The most distinctive residue at this site is a tyrosine that projects from a helix into the binder's heavy-chain loops. The target is a bacterial DUF6794 domain-containing protein, and the binder is an antibody Fv. Nothing here has been assayed: the structures and all effects on binding are model predictions.

Target sequence: MVDWNYPRTVDQAVERLISDLSLKDRVYVANLAREDLYLIHISLRSHIGQELGLWSGNKDLIESCRVMSGSPELRADQCPAVILEALWKKLRETHTLREVENKGFRQCGQ

Starting binder: VH: QVQLVQSGAEVRKPGASVKVSCKASGDTFSNYEISWVRQAPGQGLEWMGGIYLITGTTNYAQAFQGRVTITANESTSTAYMELSSLRSEDTAIYYCARGEFIEGKNGYWGAGTLVTVSS VL: DIQMTQSPSTLSASIGDRVTITCRASEGISNYLAWYQQKPGKAPKLLIYKASNLQSGAPSRFSGSGSGTDFTLTISSLQPDDFATYYCQQLDSNPETFGGGTKLEIK

Co-folded model of the target and the binder:
């Protein structure tokens, strides 16, 4: 069933986005170098903005992005980049677990 | 209108390699995955691997690991699949297919490239 | 690897029939399931993606349902153009495996 209140914090937004990603897409994002996030930003920006209500006045999420980025004048159209970086950082925590288990886990994943 | 144009049919002897190309045309630059799928005569579809054109990130099916190399030239929107150590069982039509990141689908397919391995 | 078990392997039906084809995944794949139609000598054509979304240009008589491990493709009223082979594909994880196919034949 569709969730029906937009997330109000970056952490909640990241959790929502992770639940919307296939395992394949989560692994793809987690394995990107930080500088490569820019290359996929356009595709994710539209999805993030629409799914999280950034274009529909989700002021709480915008404020959370401002706090997280340290940019008090951050515009709604700049929030997807903040959220993408947070998403990437969160997914790399899973990649760190994969690295620890890589000696035994890799045969299951990729 | 996206089109995937594949290179022409190939004939090879066992032990050789083959390289098939897939050029995407008809759209602007964006984040796509090109997958390679083969179909032996009278058989079903078999996923071989894929590449994201923008980042060059690749994934391979285990059955082809070590024999298949998928590459891309992002500036020409072309993906390549090279299969080495060919066997008669590799005789198949090799398709490329395109899917958008996140979309969970392969919406565009090439017409296929017949590769025949004669022993 | 996720195995996709498609049934039946062959189905005979008449024009106007309601046709149901099933696909079962060996592990949960959420809704990351696509359905394709393939005619002899042609590339597969996408019909349904994310289990239930009709691809643009696909006829509305095609519908998909399911989530998790069990998925269904339905043709509400079979037309002559629908005699083909149908494949499911999971796109949740690599390798993005296909089902074995269902050949739909005229009765």
């Amino acid at each position: 069933m569709v969730d029906w209140n937009y997330p109000r914090t970056v952490d909640q937004a990241v959790e929502r986005l992770i639940s919307d990603l296939s395992l394949k897409d989560r692994v793809y994002v987690a394995n990107l170098a930080r500088e490569d996030l820019y290359l996929i930003h356009i595709s994710l920006r539209s999805h993030i903005g629409q799914e999280l209500g950034l274009w529909s006045g989700n002021k709480d999420l915008i404020e959370s992005c401002r706090v997280m980025s340290g940019s008090p004048e951050l515009r709604a159209d700049q929030c997807p980049a903040v959220i993408l970086e947070a998403l990437w950082k969160k997914l790399r925590e899973t990649h760190t677990l994969r690295e620890v288990e890589n000696k035994g886990f890799r045969q299951c994943g990729q | 209108q996206v089109q995937l144009v594949q290179s022409g049919a190939e004939v090879r002897k066992p032990g050789a390699s083959v390289k098939v190309s897939c050029k995407a045309s008809g759209d602007t630059f964006s984040n796509y995955e090109i997958s390679w799928v083969r179909q032996a005569p009278g058989q079903g579809l078999e996923w071989m691997g894929g590449i994201y054109l923008i980042t060059g990130t690749t994934n391979y099916a285990q059955a082809f690991q070590g024999r298949v190399t998928i590459t891309a030239n992002e500036s020409t929107s072309t993906a390549y699949m090279e299969l080495s150590s060919l066997r008669s069982e590799d005789t198949a039509i090799y398709y490329c297919a395109r899917g958008e990141f996140i979309e969970g689908k392969n919406g565009y397919w090439g017409a296929g490239t017949l590769v025949t391995v004669s022993s | 690897d996720i195995q996709m078990t498609q049934s039946p392997s062959t189905l005979s039906a008449s024009i106007g029939d309601r046709v149901t084809i099933t696909c079962r995944a060996s592990e949960g794949i959420s809704n990351y399931l696509a359905w394709y139609q393939q005619k002899p000598g042609k590339a597969p054509k996408l019909l349904i993606y994310k289990a239930s979304n009709l691809q643009s240009g696909a006829p509305s008589r095609f519908s998909g349902s399911g989530s998790g491990t069990d998925f269904t493709l339905t043709i509400s009223s079979l037309q002559p153009d629908d005699f083909a082979t149908y494949y499911c594909q999971q796109l949740d994880s690599n390798p993005e495996t296909f089902g074995g196919g269902t050949k739909l034949e005229i009765k």

Numbering runs sequentially along each chain, with no antibody scheme. Residues labelled heavy or light are the binder's, and all others are the target's.

That tyrosine, Tyr28, starts out against heavy Tyr52, Thr55, Thr57 and Phe101. The light chain covers Asp20 through Lys24, and Lys24 forms salt bridges with heavy Glu33 and light Glu96. Each mutant is compared with the baseline, meaning the best design so far.

## Mutant 1: heavy T55S, light Y32F

With heavy T55S and light Y32F, binding is expected to increase over the starting design. Heavy Ser55 keeps the threonine's hydrogen bond to Tyr28. Light Phe32 gives up a hydrogen bond to the Asp20 backbone but lies against Asp20, Leu21 and Ser22 as the binder repositions. The ring seems to matter more than its hydroxyl, though neither substitution can be credited alone. This becomes the baseline.

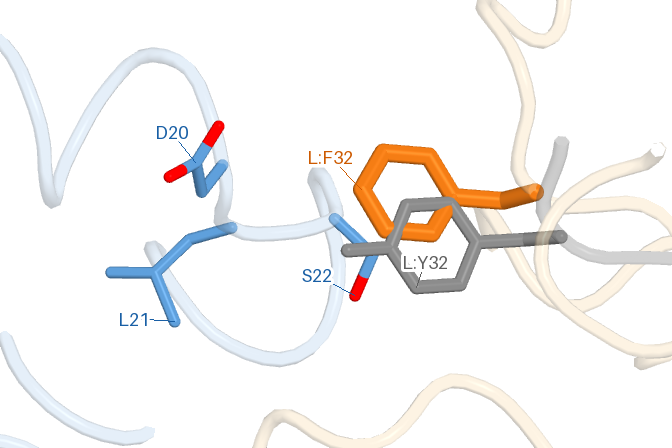
Light Y32F beside Asp20, Leu21 and Ser22, with the old side chain gray, the new one orange and target residues blue. Dashes in these pictures mark polar contacts in a single prediction; the text follows the consensus of the predictions, so the two can differ.

## Mutant 2: heavy Y52L, light D92I

Heavy Y52L with light D92I probably leaves the binder holding the target far less tightly. In the baseline, heavy Tyr52 rests against Tyr28 and hydrogen-bonds to Lys24 and Asp25, while light Asp92 bonds to the backbone of Leu23 and Lys24. Both replacements lack polar side chains, but the mutant's placement is too uncertain to say which contacts survive. The baseline stays.

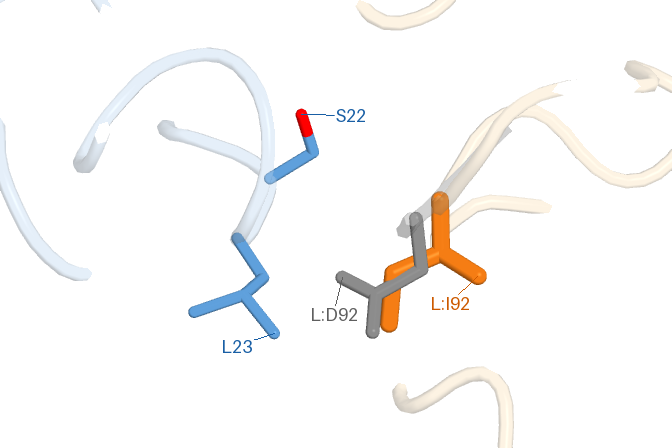
Light D92I near Ser22 and Leu23.

## Mutant 3: heavy F101L, light F32P

If heavy F101L and light F32P are introduced, the predicted verdict is severe impairment. Heavy Leu101 still reaches Asp25, Tyr28, Val29 and Leu44. Light Pro32 keeps only Ser22, dropping Asp20 and Leu21, and the binder moves. Losing both aromatic rings plausibly leaves the surface poorly covered. Neither substitution is kept.

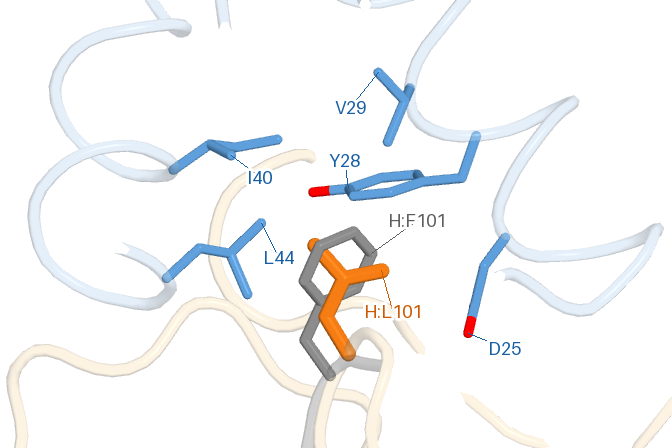
Heavy F101L among Asp25, Tyr28, Val29, Ile40 and Leu44.

## Mutant 4: heavy N31S, light F32S

When you put in heavy N31S and light F32S, predicted affinity falls sharply. Heavy position 31 trades its hydrogen bond and packing with Tyr28 for a bond to Ser43, and light Ser32 only grazes Ser22. In the altered orientation light Lys50 bonds to the Asp20 backbone, apparently too little to replace the ring's coverage. The baseline stands.

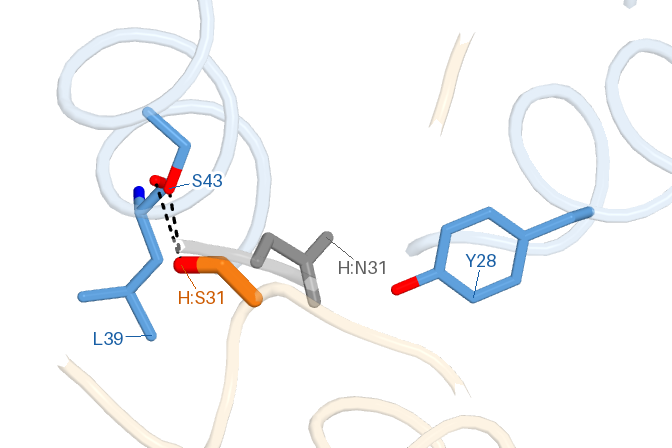
Heavy N31S near Tyr28, Leu39 and Ser43.

## Mutant 5: heavy L53P, heavy T57Y

Heavy L53P with heavy T57Y is predicted to benefit binding. Heavy Tyr57 keeps the threonine's contact with Tyr28 and extends to the target's Asn31 and Phe105. Heavy position 53 has no lasting contact either way, so any effect of proline is presumably on the shape of CDR-H2. The binder resettles, and heavy Ile102 leaves His47. Both substitutions carry forward.

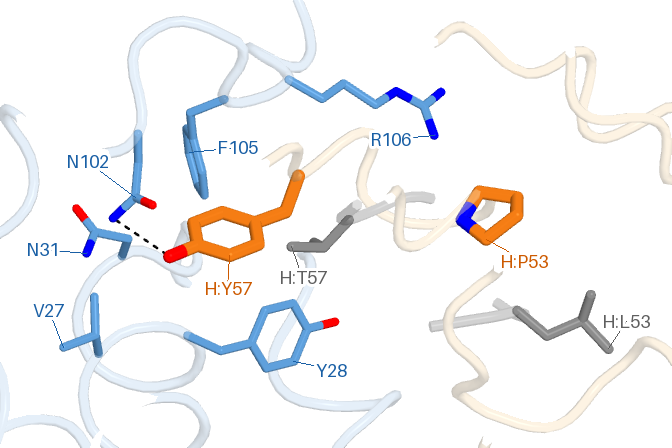
Heavy T57Y and L53P with the target's Val27, Tyr28, Asn31 and Phe105.

## Mutant 6: heavy N31G, heavy G56D

Binding is expected to decrease with heavy N31G and G56D. Heavy Asn31 bonds to Tyr28 and touches Leu39, whereas glycine merely brushes Ser43. Heavy Asp56 approaches Arg106 without forming a salt bridge. Heavy Tyr52 gains a bond to Lys24 and heavy Ile102 returns to His47, which seemingly does not compensate. The baseline stays.

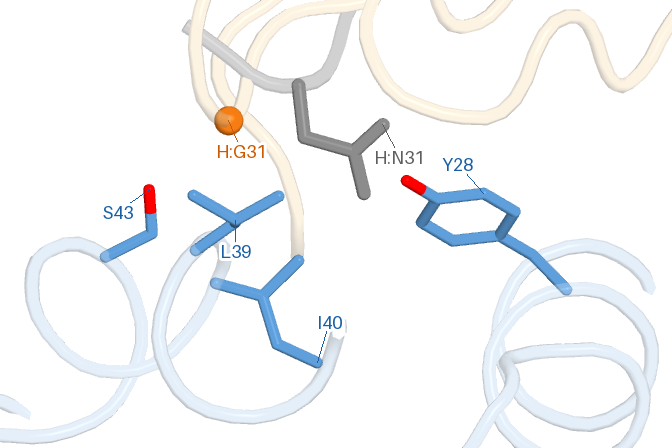
Heavy N31G near Tyr28, Leu39, Ile40 and Ser43.

## Mutant 7: heavy S55T, heavy Y57F

Heavy S55T with heavy Y57F probably leaves binding about as tight. Heavy Phe57 meets the same target residues as tyrosine (Tyr28, Asn31 and Phe105), while heavy Thr55 leans on Tyr28 instead of hydrogen-bonding to it. That bond and the tyrosine hydroxyl both look dispensable. The baseline is retained.

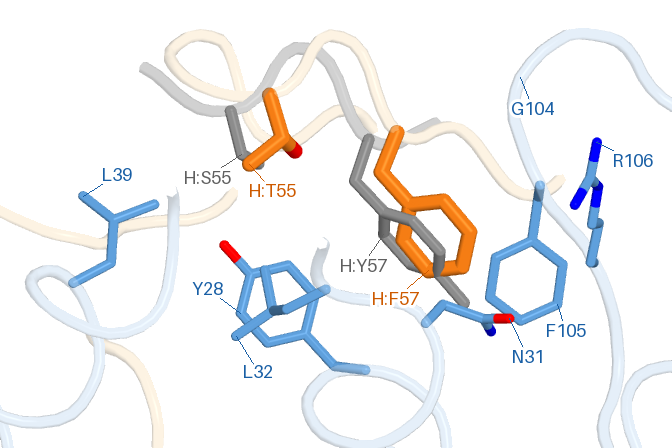
Heavy Y57F and S55T with the target's Tyr28, Asn31, Leu32 and Phe105.

## Mutant 8: heavy I102H, heavy G104E

Introduce heavy I102H and G104E, and the computed verdict is improvement. Where glycine made no lasting contact, heavy Glu104 hydrogen-bonds to Ser22 and forms a salt bridge with Lys24, although it sits near the like charge of Asp25 and light Glu96 loses its own bridge. Heavy His102 keeps Leu44 but not Leu21, and heavy Phe29 picks up Ile42. The glutamate is a plausible contributor but is not tested alone. This is the new baseline.

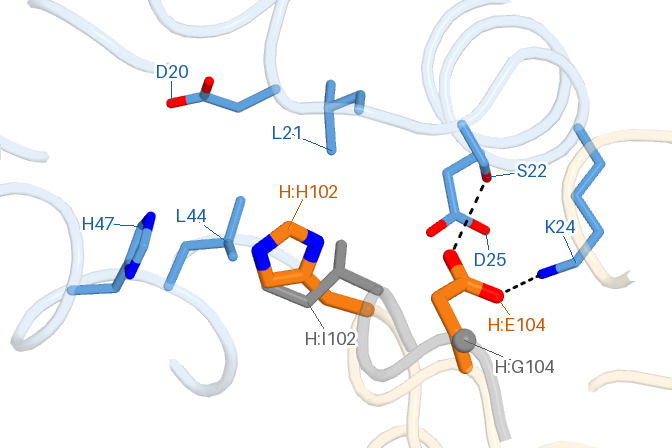
Heavy I102H and G104E with Leu21, Ser22, Lys24, Asp25 and Leu44.

## Mutant 9: heavy F101L, light N94A

Put heavy F101L and light N94A into the binder and modelled affinity drops steeply. Heavy Phe101 now nestles among Asp25, Tyr28, Val29, Ile40, Ser43 and Leu44. Leucine misses Val29 and Ser43, suggesting it underfills this mostly hydrophobic pocket. Light Ala94 also loses most of the asparagine's contact with Lys24. A regained bridge from heavy Glu33 to Lys24 does not rescue the pair, which is dropped.

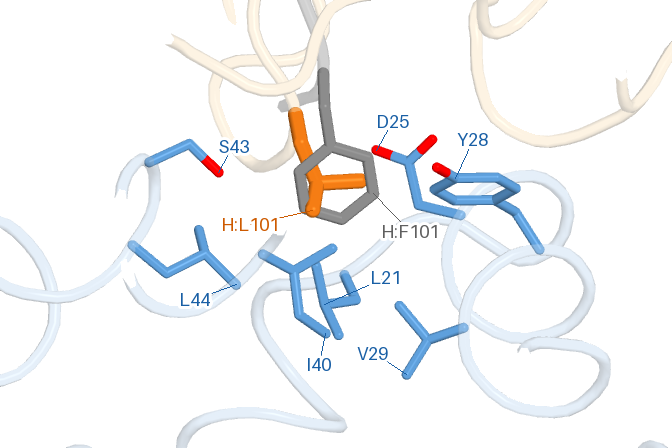
Heavy F101L with Asp25, Tyr28, Val29, Ile40, Ser43 and Leu44.

## Mutant 10: heavy S55R, light E96L

Heavy S55R with light E96L is predicted to be detrimental. Heavy Ser55 only skims the target, while arginine forms a salt bridge with Asp36 and a hydrogen bond to Tyr38. Light Leu96 still touches Lys24, but light Asn94 no longer does. Removing an acid beside that lysine may cost more than the new bridge earns. The baseline stays.

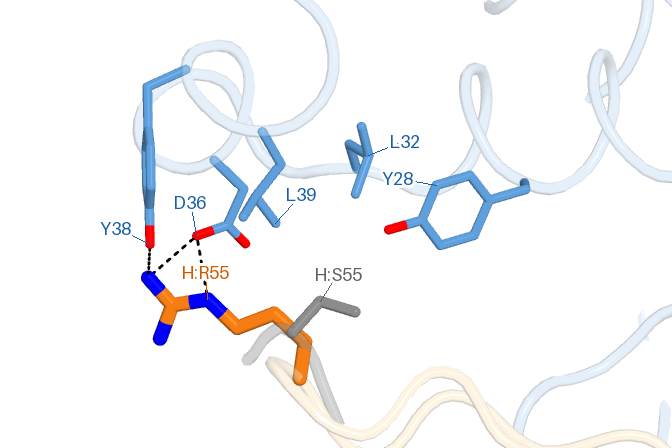
Heavy S55R near Leu32, Asp36, Tyr38 and Leu39.

## Mutant 11: heavy F101Y, light D92A

With heavy F101Y and light D92A, binding is expected to decrease greatly. The binder shifts, and heavy Tyr101 retains only Tyr28 from the pocket, perhaps because its hydroxyl cannot be buried there. Light Ala92 keeps a backbone-to-backbone bond with Leu23, but loses the one with Lys24 and the aspartate's additional bond to Leu23. Neither is kept.

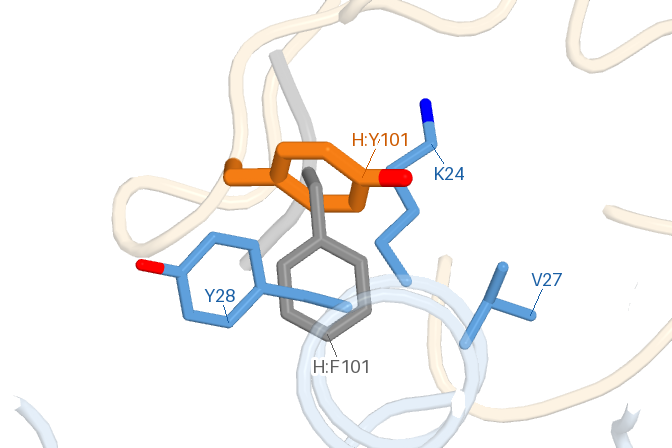
Heavy F101Y near Lys24, Val27 and Tyr28, with the old binder overlaid on the new pose.

## Mutant 12: heavy F29W, heavy N31Y

Heavy F29W with heavy N31Y probably loosens binding. Heavy Phe29 lies against Tyr38 and Ile42, but tryptophan finds no stable contact. Heavy Tyr31 loses the bond to Tyr28 and only grazes Leu39, Ile42 and Ser43. The extra bulk seems to fit badly, even though the repositioned binder regains heavy Ser55's bond to Tyr28 and light Glu96's bridge to Lys24. The baseline stands.

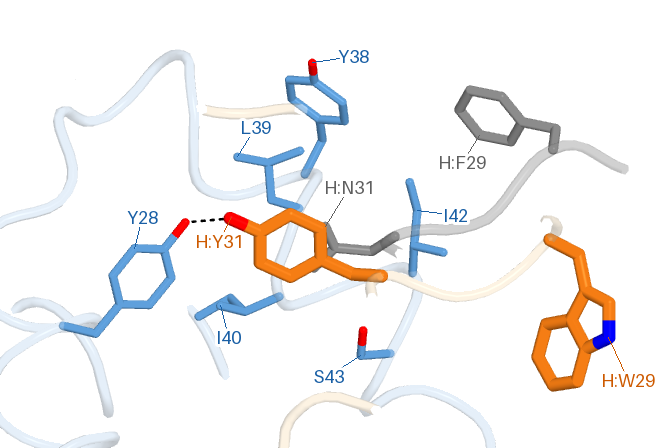
Heavy N31Y and F29W with Tyr28, Tyr38, Leu39, Ile42 and Ser43.

## Mutant 13: heavy S55T, heavy Y57T

If heavy S55T and Y57T are introduced, the predicted verdict is little change. Heavy Thr55 settles against Asp36, and heavy Thr57 keeps Tyr28 but lets go of the target's Asn31. Heavy Asn31 adds packing with Tyr28. These are the starting threonines, so a ring at heavy 57 looks optional here, and it should not get sole credit for mutant 5. The baseline is unchanged.

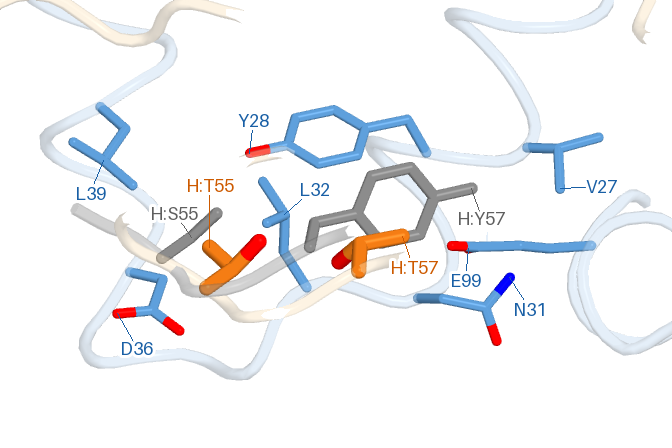
Heavy S55T and Y57T with the target's Tyr28, Asn31, Asp36 and Leu39.

## Mutant 14: heavy F29Y, heavy N31I

When you put in heavy F29Y and N31I, computed affinity falls a long way. Heavy Tyr29 keeps Ile42 but loses Tyr38. Heavy Ile31 contacts Tyr28, Leu39 and Ile40, yet cannot make the asparagine's hydrogen bond, which hydrophobic contact apparently does not replace. Heavy Phe101 also loses Ser43, and light Asn94 loses Lys24. The pair is dropped.

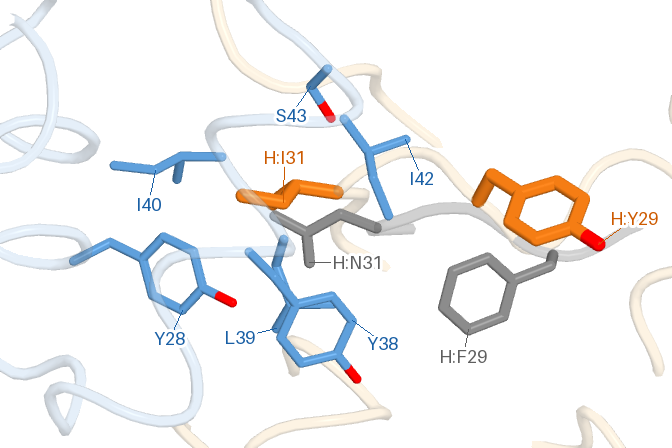
Heavy N31I and F29Y with Tyr28, Tyr38, Leu39, Ile40 and Ile42.

## Mutant 15: heavy Y52A, heavy F101I

Heavy Y52A with heavy F101I is predicted to be strongly detrimental. Heavy Ala52 hardly reaches Tyr28, and heavy Ile101 touches Tyr28 but none of the remaining pocket. The binder moves, with heavy His102 bonding to Asp25 and heavy Asn31 to Ser43. Those bonds seem a poor exchange for the rings flanking Tyr28. The baseline stays.

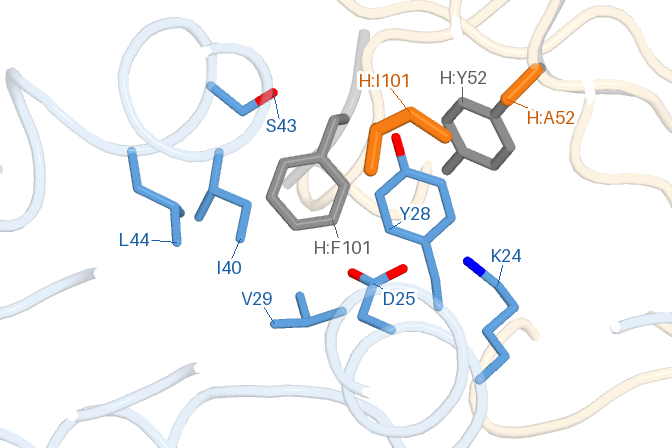
Heavy F101I and Y52A with Asp25, Tyr28, Val29, Ile40 and Leu44.

## Mutant 16: heavy Y57W, light L91Q

Binding is expected to decrease sharply with heavy Y57W and light L91Q. Heavy Trp57 keeps Tyr28 and swaps the target's Asn31 for Val27, while light position 91 remains a marginal contact. The binder reorients, and Lys24 pairs with heavy Glu33 and light Glu96 instead of heavy Glu104. These contacts do not explain so large a loss. Neither substitution is kept.

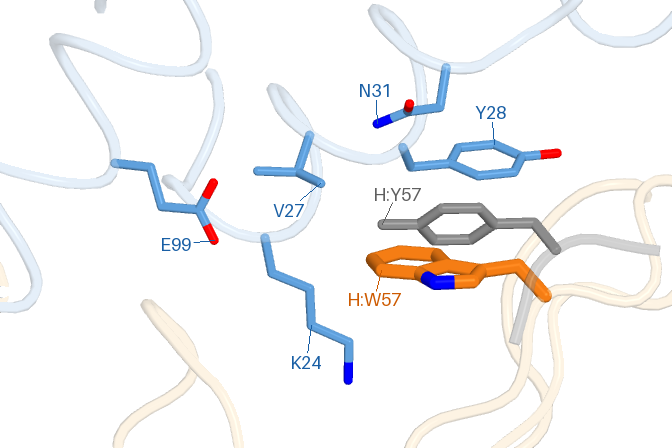
Heavy Y57W near the target's Val27, Tyr28 and Asn31.

## Mutant 17: heavy Y52K, light S93D

Heavy Y52K with light S93D probably leaves the binder holding about as tightly. Heavy Lys52 still lies against Tyr28, so a long aliphatic stem may substitute for the ring. Light Asp93 contacts Leu23 more fully than serine does. The binder shifts, adding bonds from heavy His102 to the Asp20 backbone and from the light Leu91 backbone to Lys24, so gains could be masking a loss. The baseline stays.

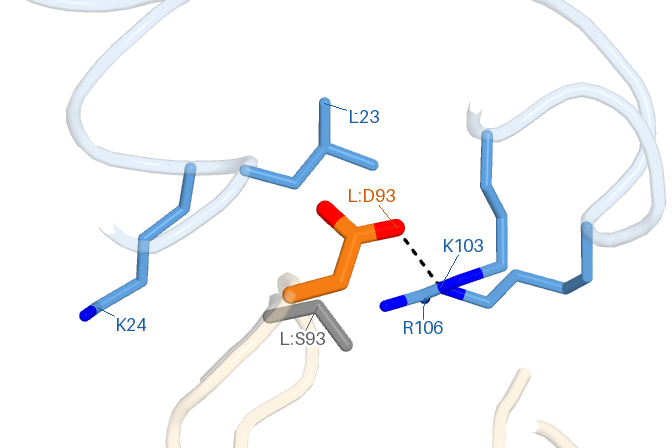
Light S93D near Leu23, Lys24, Lys103 and Arg106.

## The best design

Mutant 8 is the best overall, with a confidently modelled interface and far better predicted binding than the start. It carries heavy L53P, T55S, T57Y, I102H and G104E, plus light Y32F.

Final binder: VH: QVQLVQSGAEVRKPGASVKVSCKASGDTFSNYEISWVRQAPGQGLEWMGGIYPISGYTNYAQAFQGRVTITANESTSTAYMELSSLRSEDTAIYYCARGEFHEEKNGYWGAGTLVTVSS VL: DIQMTQSPSTLSASIGDRVTITCRASEGISNFLAWYQQKPGKAPKLLIYKASNLQSGAPSRFSGSGSGTDFTLTISSLQPDDFATYYCQQLDSNPETFGGGTKLEIK

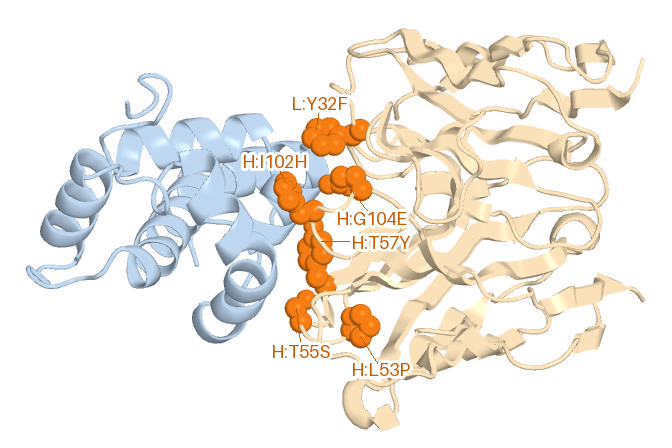
The final complex, with the target pale blue, the binder pale orange and side chains that differ from the start as orange spheres.

## What this target wants

Substitutions come in pairs, so preferences at single positions are inferences. The predictions favor surrounding Tyr28 and filling the pocket beside it with phenylalanine at heavy 101. Every mutant with leucine, isoleucine or tyrosine there fares far worse. They also favor heavy Asn31 for its hydrogen bond to Tyr28, and heavy Phe29 against Tyr38 and Ile42. Heavy 52 seems to need reach: tyrosine works and lysine may, while the leucine and alanine mutants do badly. Heavy 55 accepts serine or threonine, and heavy 57 accepts tyrosine, phenylalanine or threonine.

Along Leu21 to Lys24, the predictions favor a ring at light 32, light Asp92 bonded to the target backbone, and light Asn94 and Glu96 beside Lys24. Heavy Glu104 supplies a salt bridge to that lysine, with heavy His102 against Leu44.

They disfavor shrinking light 32, enlarging heavy 29, putting tryptophan at heavy 57, and giving up the polar side chains around Lys24, even for a new salt bridge elsewhere.